The target was a type II toxin-antitoxin system toxin of the RelE/ParE family, from Cytophagales.

Target sequence: MIVARVIWTEEAFVDLECIHEFIAQHSPKNAHQIIQNILSRTHQLEEFPQSGAIEQTLVKRNQEYRYLVEGNYKIIYSYHAQIQTVYIKVIFDTRSDPEELLKVT

The binder was an antibody Fv, numbered here sequentially along each chain.

Starting design: VH: QVQLQQPGAELVKPGASVKLSCKASGYYFLWYYIHWVKQRPGRGLEWIGRINTELGNAAYNEKFKSKATLQVDKPSSTAYMQLSSLTSEDSAVYYCARDRTMMAIYFDYWGQGTTLTVSS VL: QAVVTQESALTTSPGETVTLTCRSSTGAVTDDDDANWVQEKPDHLFTGLIGGKSRRYPGVPARFSGSLIGDKAALTITGGQTEDEAIYFCALPIGPLDVFGGGTKLTVL

Modelled complex:
Amino acid sequence: MIVARVIWTEEAFVDLECIHEFIAQHSPKNAHQIIQNILSRTHQLEEFPQSGAIEQTLVKRNQEYRYLVEGNYKIIYSYHAQIQTVYIKVIFDTRSDPEELLKVT
Amino acid sequence: QVQLQQPGAELVKPGASVKLSCKASGYYFLWYYIHWVKQRPGRGLEWIGRINTELGNAAYNEKFKSKATLQVDKPSSTAYMQLSSLTSEDSAVYYCARDRTMMAIYFDYWGQGTTLTVSS
Amino acid sequence: QAVVTQESALTTSPGETVTLTCRSSTGAVTDDDDANWVQEKPDHLFTGLIGGKSRRYPGVPARFSGSLIGDKAALTITGGQTEDEAIYFCALPIGPLDVFGGGTKLTVL
């Protein structure tokens, strides 16, 4: 049933904290709920690590990147089958400049 | 201050079940997984499993799949492990430990442990 | 199935550098593995030291460092102190699951 572990990079976790802090300025309850929704959305990757769509802006990289969508956010990840591990790389606000995504390493 | 609070001891009879608790405080409980670990004297540590506190699904060491059931109660920020069909082999200290999702940092904070004694 | 192996005991002296190792039966520990190190002091006092192979947890003294040495994960204590006398466990990921080593008893004389 569990096929992979899901690990957040330091950058992705900072993204999550920034999202929480930004929204909490107006609504701590909404901030908490959005974080829970993002975390819940990444849960499917433990069983279905290749279920996200391929991130087309990154297809020329050596590593295949995929994404999930939750609300206004793209959750960019990579799956490393040899070690059965998903890395959550960034959480990208879909209202931001899409070229900022090219900075994913 | 991050704390994982466990009862100090439980005394139960063979064949019974027990539900061990781990009450979390000082952090956002649903952002982190909880691990459960068994320690017997001279046997080191055995990883039992982890639970996703947000969704309530768990991953188990195969050895413990028929023995342990992991659960959470979100409103009270409490994780539970139920152990069934108890035998003397289940007498041990059981710990809960927090899993940070960032950078695979597992086991950063530990409970004090619950000493389970299975005796007739 | 997988076994994680550590030295059963090591002795050091205050001010000395000591290195503990952690080996997997399933293969070499590589940069892709995320070894975690935990300290047990008397009366079952467990604290995390290192995660993600080399990241110190907040409040952990800088004398503790994690690394790879050959095909093993390593915990190095540079300039060890008497309070470092403890049992040290490593945990290694084996697929989506975790496995603990048997622990290393470090004595500081």

The site spanned a strand carrying Arg5, Ile7 and Trp8, helical surfaces around Phe13, His20, Leu39 and His43, and a patch near Ile83 and Tyr87. All structures and binding effects were computed predictions, with no experimental measurement behind them.

Each trial was compared with the parent, the best design up to that point. Binder residues are labelled heavy-chain or light-chain; unlabelled residues are the target's.

## Trial 1

Light-chain R55N removed a salt bridge to Glu10. Predicted binding was essentially unchanged, and the parent stayed. The asparagine found no lasting partner, suggesting that the bridge contributed little.

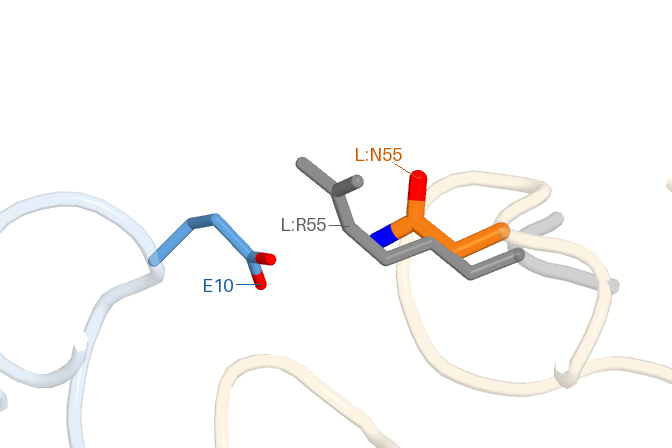
Light-chain R55N near Glu10, with the old side chain gray, the new one orange and target residues blue. The close-ups each come from a single predicted structure, whose polar contacts are dashed; only those that persist from model to model count as bonds in the text.

## Trial 2

Heavy-chain R50K altered an arginine close to the like-charged Arg5, and heavy-chain E54K replaced a glutamate lying against Gln36 and Ser40. The pair gave a predicted loss and was dropped. The complex could not be placed reliably, so no contacts were available to explain it.

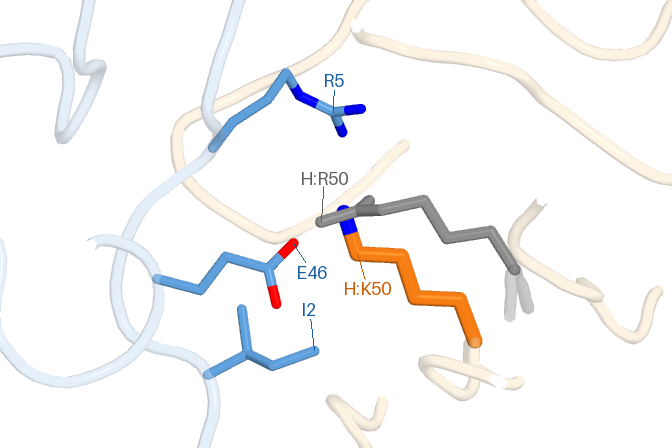
Heavy-chain R50K with Ile2, Arg5 and Glu46.

## Trial 3

Heavy-chain E54V replaced the same glutamate beside Gln36 and Ser40, while light-chain D34F replaced an aspartate that grazed Ile7 and Tyr87. A large predicted gain made this the parent. The valine met Leu39 and Ser40, and the phenylalanine settled against Ile7 and Tyr87. Nonpolar groups probably suited these surfaces better than carboxylates, which are costly to bury, though neither change was tested alone.

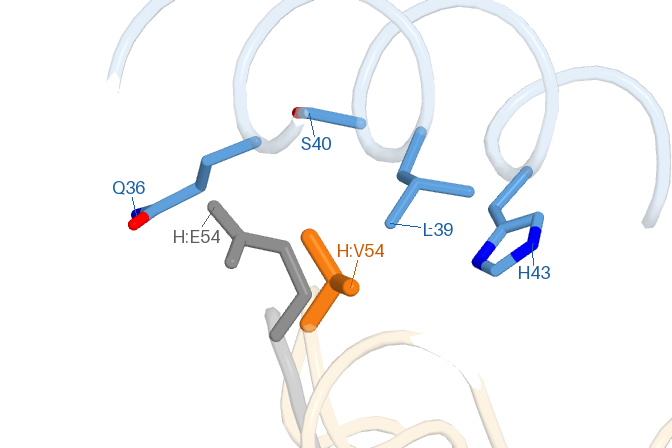
Heavy-chain E54V with Gln36, Leu39, Ser40 and His43.

## Trial 4

Heavy-chain L55Y changed a leucine touching Ser40 and His43, and heavy-chain R100E an arginine resting on Phe13. The result was a predicted loss, and neither was kept. The tyrosine retained only His43, and the glutamate lost touch with the target. Thinner packing at either spot may have been responsible.

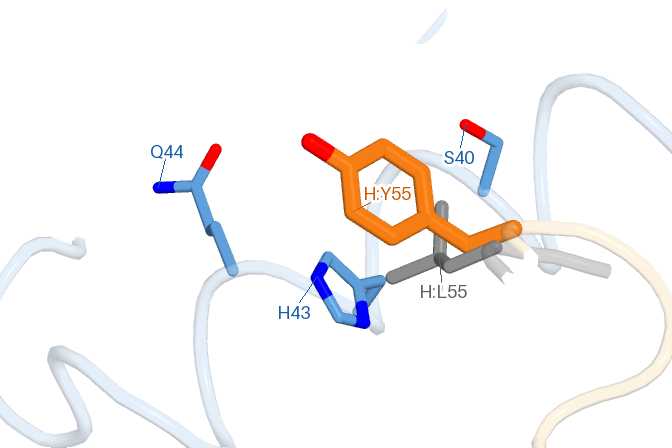
Heavy-chain L55Y with Ser40, His43 and Gln44.

## Trial 5

Light-chain P96V replaced a CDR-L3 proline lying against Val3 and Ala4. This single change brought a predicted gain and was carried forward. The valine kept both neighbours and also reached Ile2 and Gln84, so its branched side chain probably covered this largely nonpolar patch more fully.

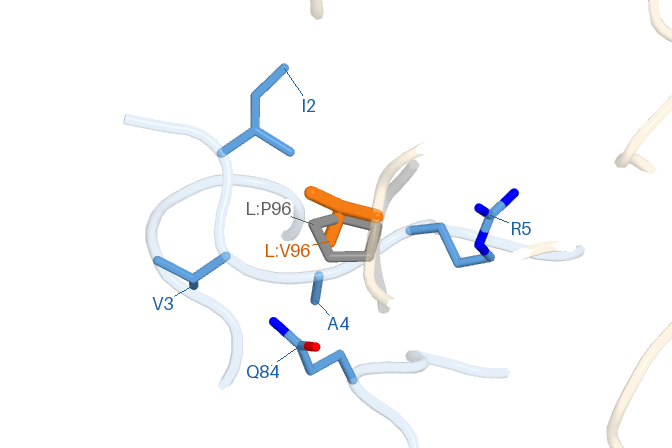
Light-chain P96V with Ile2, Val3, Ala4, Arg5 and Gln84.

## Trial 6

Heavy-chain R100H, heavy-chain Y106F and light-chain L97I came together. The arginine had only brushed Phe13, the tyrosine had hydrogen-bonded to Arg5, and the leucine had bonded to Arg5 through its backbone. With a predicted gain, all three entered the parent. The histidine lay against Phe13, the phenylalanine against Arg5 and Ile7, and the isoleucine preserved the backbone bond. Heavy-chain Asn52 also gained a hydrogen bond to Glu46. Added packing may have outweighed the lost hydroxyl, but the credit could not be divided.

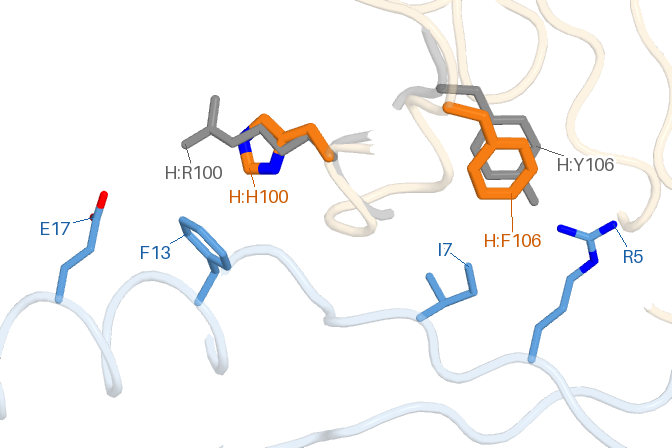
Heavy-chain Y106F and R100H with Arg5, Ile7, Phe13 and Glu17.

## Trial 7

Heavy-chain Y28F took the hydroxyl from a ring resting on His20. The prediction hardly moved, and the tyrosine was retained. Phenylalanine made the same contact, implying that the hydroxyl was dispensable.

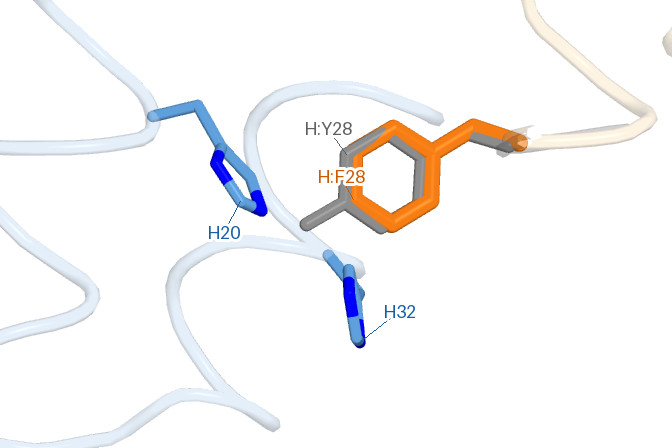
Heavy-chain Y28F with His20 and His32.

## Trial 8

The changes were heavy-chain Y33N, R50S and F106W. The tyrosine had touched His43 and hydrogen-bonded to Glu46, the arginine had sat near Arg5, and the phenylalanine had covered Arg5 and Ile7. A large predicted loss ruled out the set. None of the replacements held a contact, and heavy-chain Asn52 lost its bond to Glu46. Giving up several interactions at once probably outweighed any relief of charge repulsion.

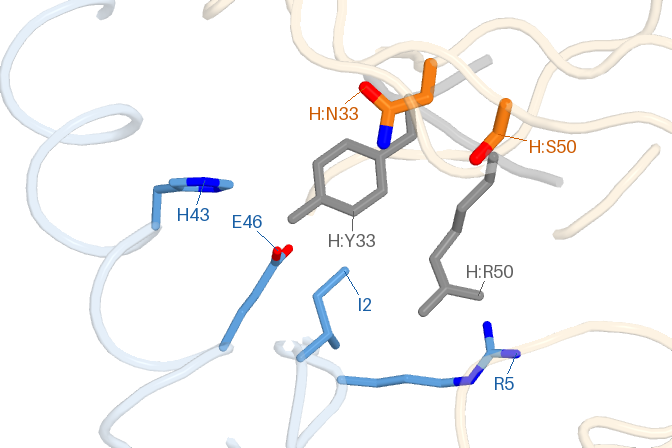
Heavy-chain Y33N and R50S with Ile2, Arg5, His43 and Glu46.

## Trial 9

Heavy-chain T101W enlarged a CDR-H3 residue whose backbone paired with that of Trp8. On its own it caused a large predicted loss and was discarded. The indole reached Trp8, Leu39 and His43, but the backbone bond disappeared. Heavy-chain Tyr28 also left His20, and heavy-chain Trp31 left Leu16 and Glu17, suggesting that the bulk pushed CDR-H1 off its helix.

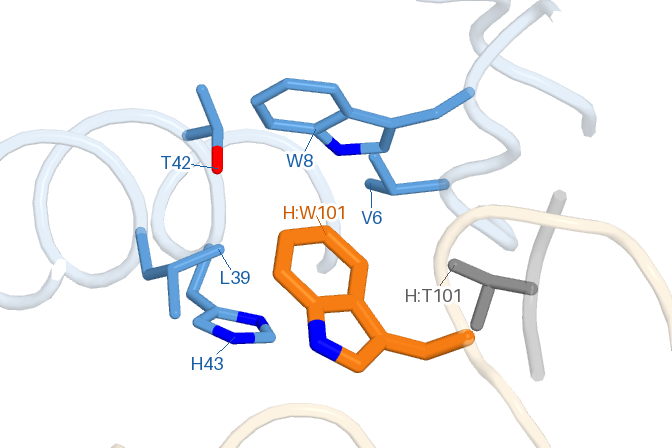
Heavy-chain T101W with Val6, Trp8, Leu39, Thr42 and His43.

## Trial 10

Heavy-chain Y28T, heavy-chain A58S and light-chain D32M changed residues that had, respectively, rested on His20, grazed Ile2 and touched Ile83. The parent stayed after a predicted loss. The methionine added Tyr87 and the serine remained marginal, while the threonine made no contact. Losing the ring at His20 may have mattered, as may the disappearance of the backbone bond between heavy-chain Thr101 and Trp8.

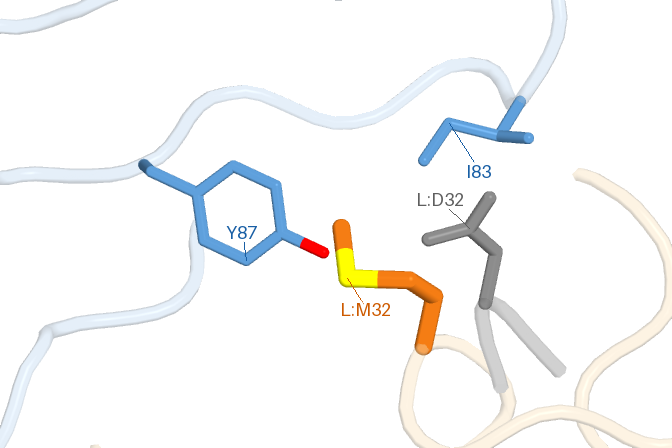
Light-chain D32M with Ile83 and Tyr87.

## Trial 11

Heavy-chain Y33P removed the tyrosine contacting His43 and Glu46, and heavy-chain T101L replaced the threonine backbone-paired with Trp8. The outcome was a predicted tie, leaving the parent in place. The proline only skimmed His43, but the leucine kept the backbone bond and added packing with Trp8 and His43. The two effects may have cancelled.

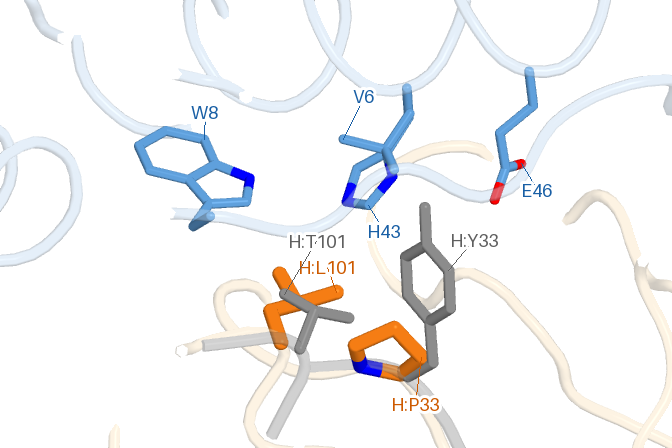
Heavy-chain T101L and Y33P with Val6, Trp8, His43 and Glu46.

## Trial 12

Heavy-chain Y33P and T101L returned, joined by heavy-chain M102P and light-chain P93A. The methionine had touched Glu10 and Phe13, and the light-chain proline had grazed Arg5. This combination produced a predicted gain and became the parent. Heavy-chain Leu101 and Pro102 both lay against Trp8 and Phe13, although the leucine's backbone bond was gone. Heavy-chain Pro33 made no contact, and the alanine stayed peripheral. Comparison with trial 11 pointed to one or both added changes, plausibly the proline stiffening CDR-H3 against the aromatic rings.

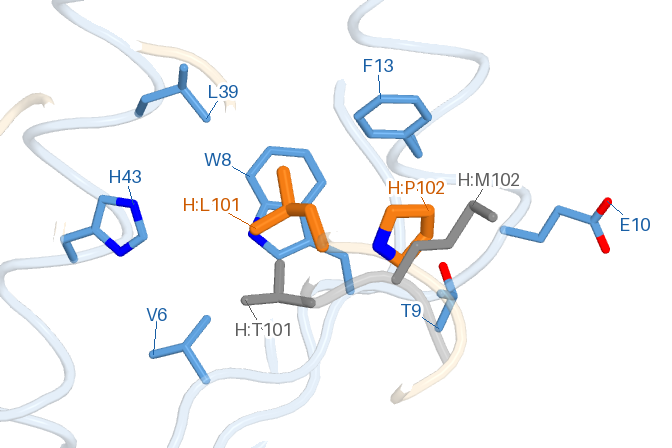
Heavy-chain M102P and T101L with Val6, Trp8, Thr9, Glu10, Phe13, Leu39 and His43.

## Trial 13

Heavy-chain P102D, heavy-chain F106H and light-chain A93V replaced the proline on Trp8 and Phe13, the phenylalanine on Arg5 and Ile7, and the alanine at the edge of Arg5. They amounted to a predicted loss and were set aside. The aspartate hydrogen-bonded to the Glu10 backbone but sat near its negative charge. The histidine bonded to Arg5 but left Ile7, and the valine remained marginal. Light-chain Gly95 and Ile97 lost their backbone bonds to Arg5. The new polar contacts apparently did not repay these costs.

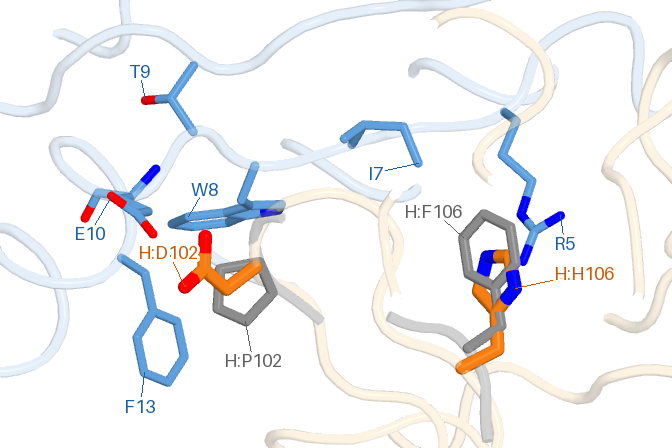
Heavy-chain P102D and F106H with Arg5, Ile7, Trp8, Thr9, Glu10 and Phe13.

## Trial 14

Heavy-chain Y28G and R50K changed the ring on His20 and His32 and the arginine near Arg5. Light-chain R55Y and V96G changed an arginine brushing Glu10 and the valine covering Ile2, Val3, Ala4 and Gln84. The predicted loss was large, and nothing was kept. The lysine formed a salt bridge with Glu46, but the new tyrosine found no partner and the glycines gave up nearly all the former packing, the likeliest cost.

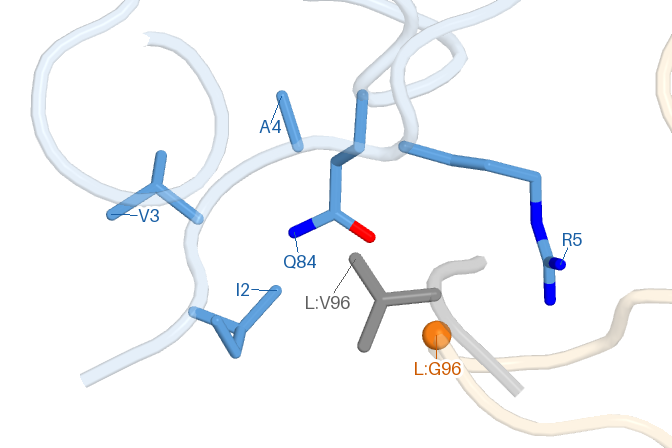
Light-chain V96G with Ile2, Val3, Ala4, Arg5 and Gln84.

## Trial 15

Heavy-chain Y32V, N52Y and L55N replaced a tyrosine on Phe13, an asparagine hydrogen-bonded to His43 and Glu46, and a leucine on His43. Predicted binding held level, so the parent stood. The valine lost Phe13, the new tyrosine touched His43 and bonded to Glu46, and the new asparagine bonded to His43. The exchanges seemed to balance.

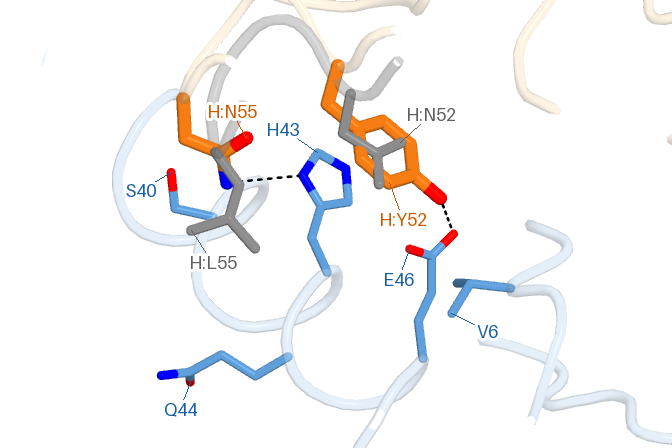
Heavy-chain N52Y and L55N with Val6, Ser40, His43, Gln44 and Glu46.

## Trial 16

Heavy-chain N52H changed the asparagine bonded to His43 and Glu46, and light-chain D98Q removed a salt bridge to Arg5. There was no clear predicted difference, and neither was adopted. The histidine touched both old partners and kept the Glu46 bond. The glutamine made no contact, but new backbone bonds from light-chain Asp32 and Ala93 to Arg5 may have compensated.

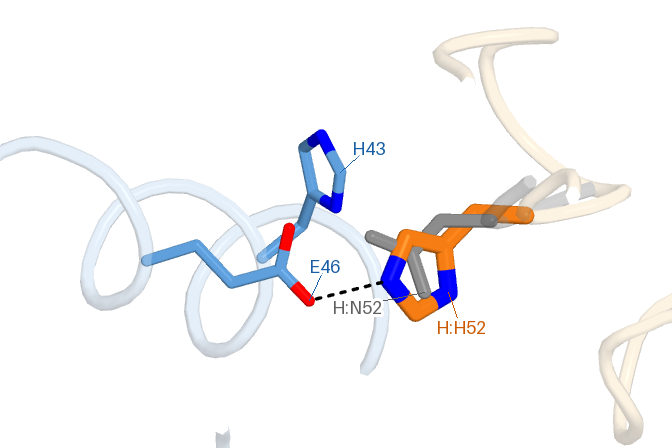
Heavy-chain N52H with His43 and Glu46.

## What the predictions favored

The best design came from trial 12, a large predicted gain over the start with a confidently modelled interface. It carried heavy-chain Y33P, E54V, R100H, T101L, M102P and Y106F, and light-chain D34F, P93A, P96V and L97I.

Final design: VH: QVQLQQPGAELVKPGASVKLSCKASGYYFLWYPIHWVKQRPGRGLEWIGRINTVLGNAAYNEKFKSKATLQVDKPSSTAYMQLSSLTSEDSAVYYCARDHLPMAIFFDYWGQGTTLTVSS VL: QAVVTQESALTTSPGETVTLTCRSSTGAVTDDDFANWVQEKPDHLFTGLIGGKSRRYPGVPARFSGSLIGDKAALTITGGQTEDEAIYFCALAIGVIDVFGGGTKLTVL

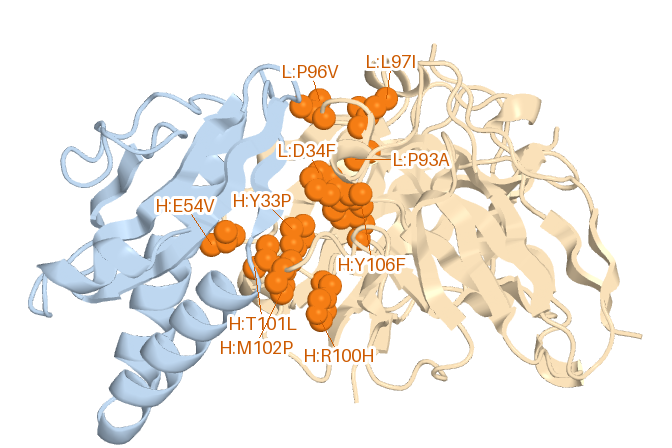
The final complex, with the target pale blue, the binder pale orange and side chains differing from the start as orange spheres.

The predictions favored nonpolar side chains of fitting size. Light-chain Val96, covering Ile2 to Ala4, was the only gain traced to a single change. Changes made in groups supported phenylalanines at light-chain 34 and heavy-chain 106 around Ile7, valine at heavy-chain 54 by Leu39, and heavy-chain Leu101 and Pro102 against Trp8 and Phe13. Heavy-chain Trp31 spanned the helices throughout the final site's Phe13 to Leu39 patch, while either tyrosine or phenylalanine at heavy-chain 28 served His20.

The polar anchors were backbone bonds from heavy-chain Met103 to Trp8 and from light-chain Gly95 and Ile97 to Arg5, plus a hydrogen-bonding side chain at heavy-chain 52 facing Glu46. The salt bridges to Glu10 and Arg5 appeared replaceable.

The clearest thing to avoid was tryptophan at heavy-chain 101. Less certainly, the predictions disfavored shrinking heavy-chain 28 or light-chain 96, placing an acid at heavy-chain 102 beside Glu10, and trading nonpolar packing around Ile7 for a hydrogen bond.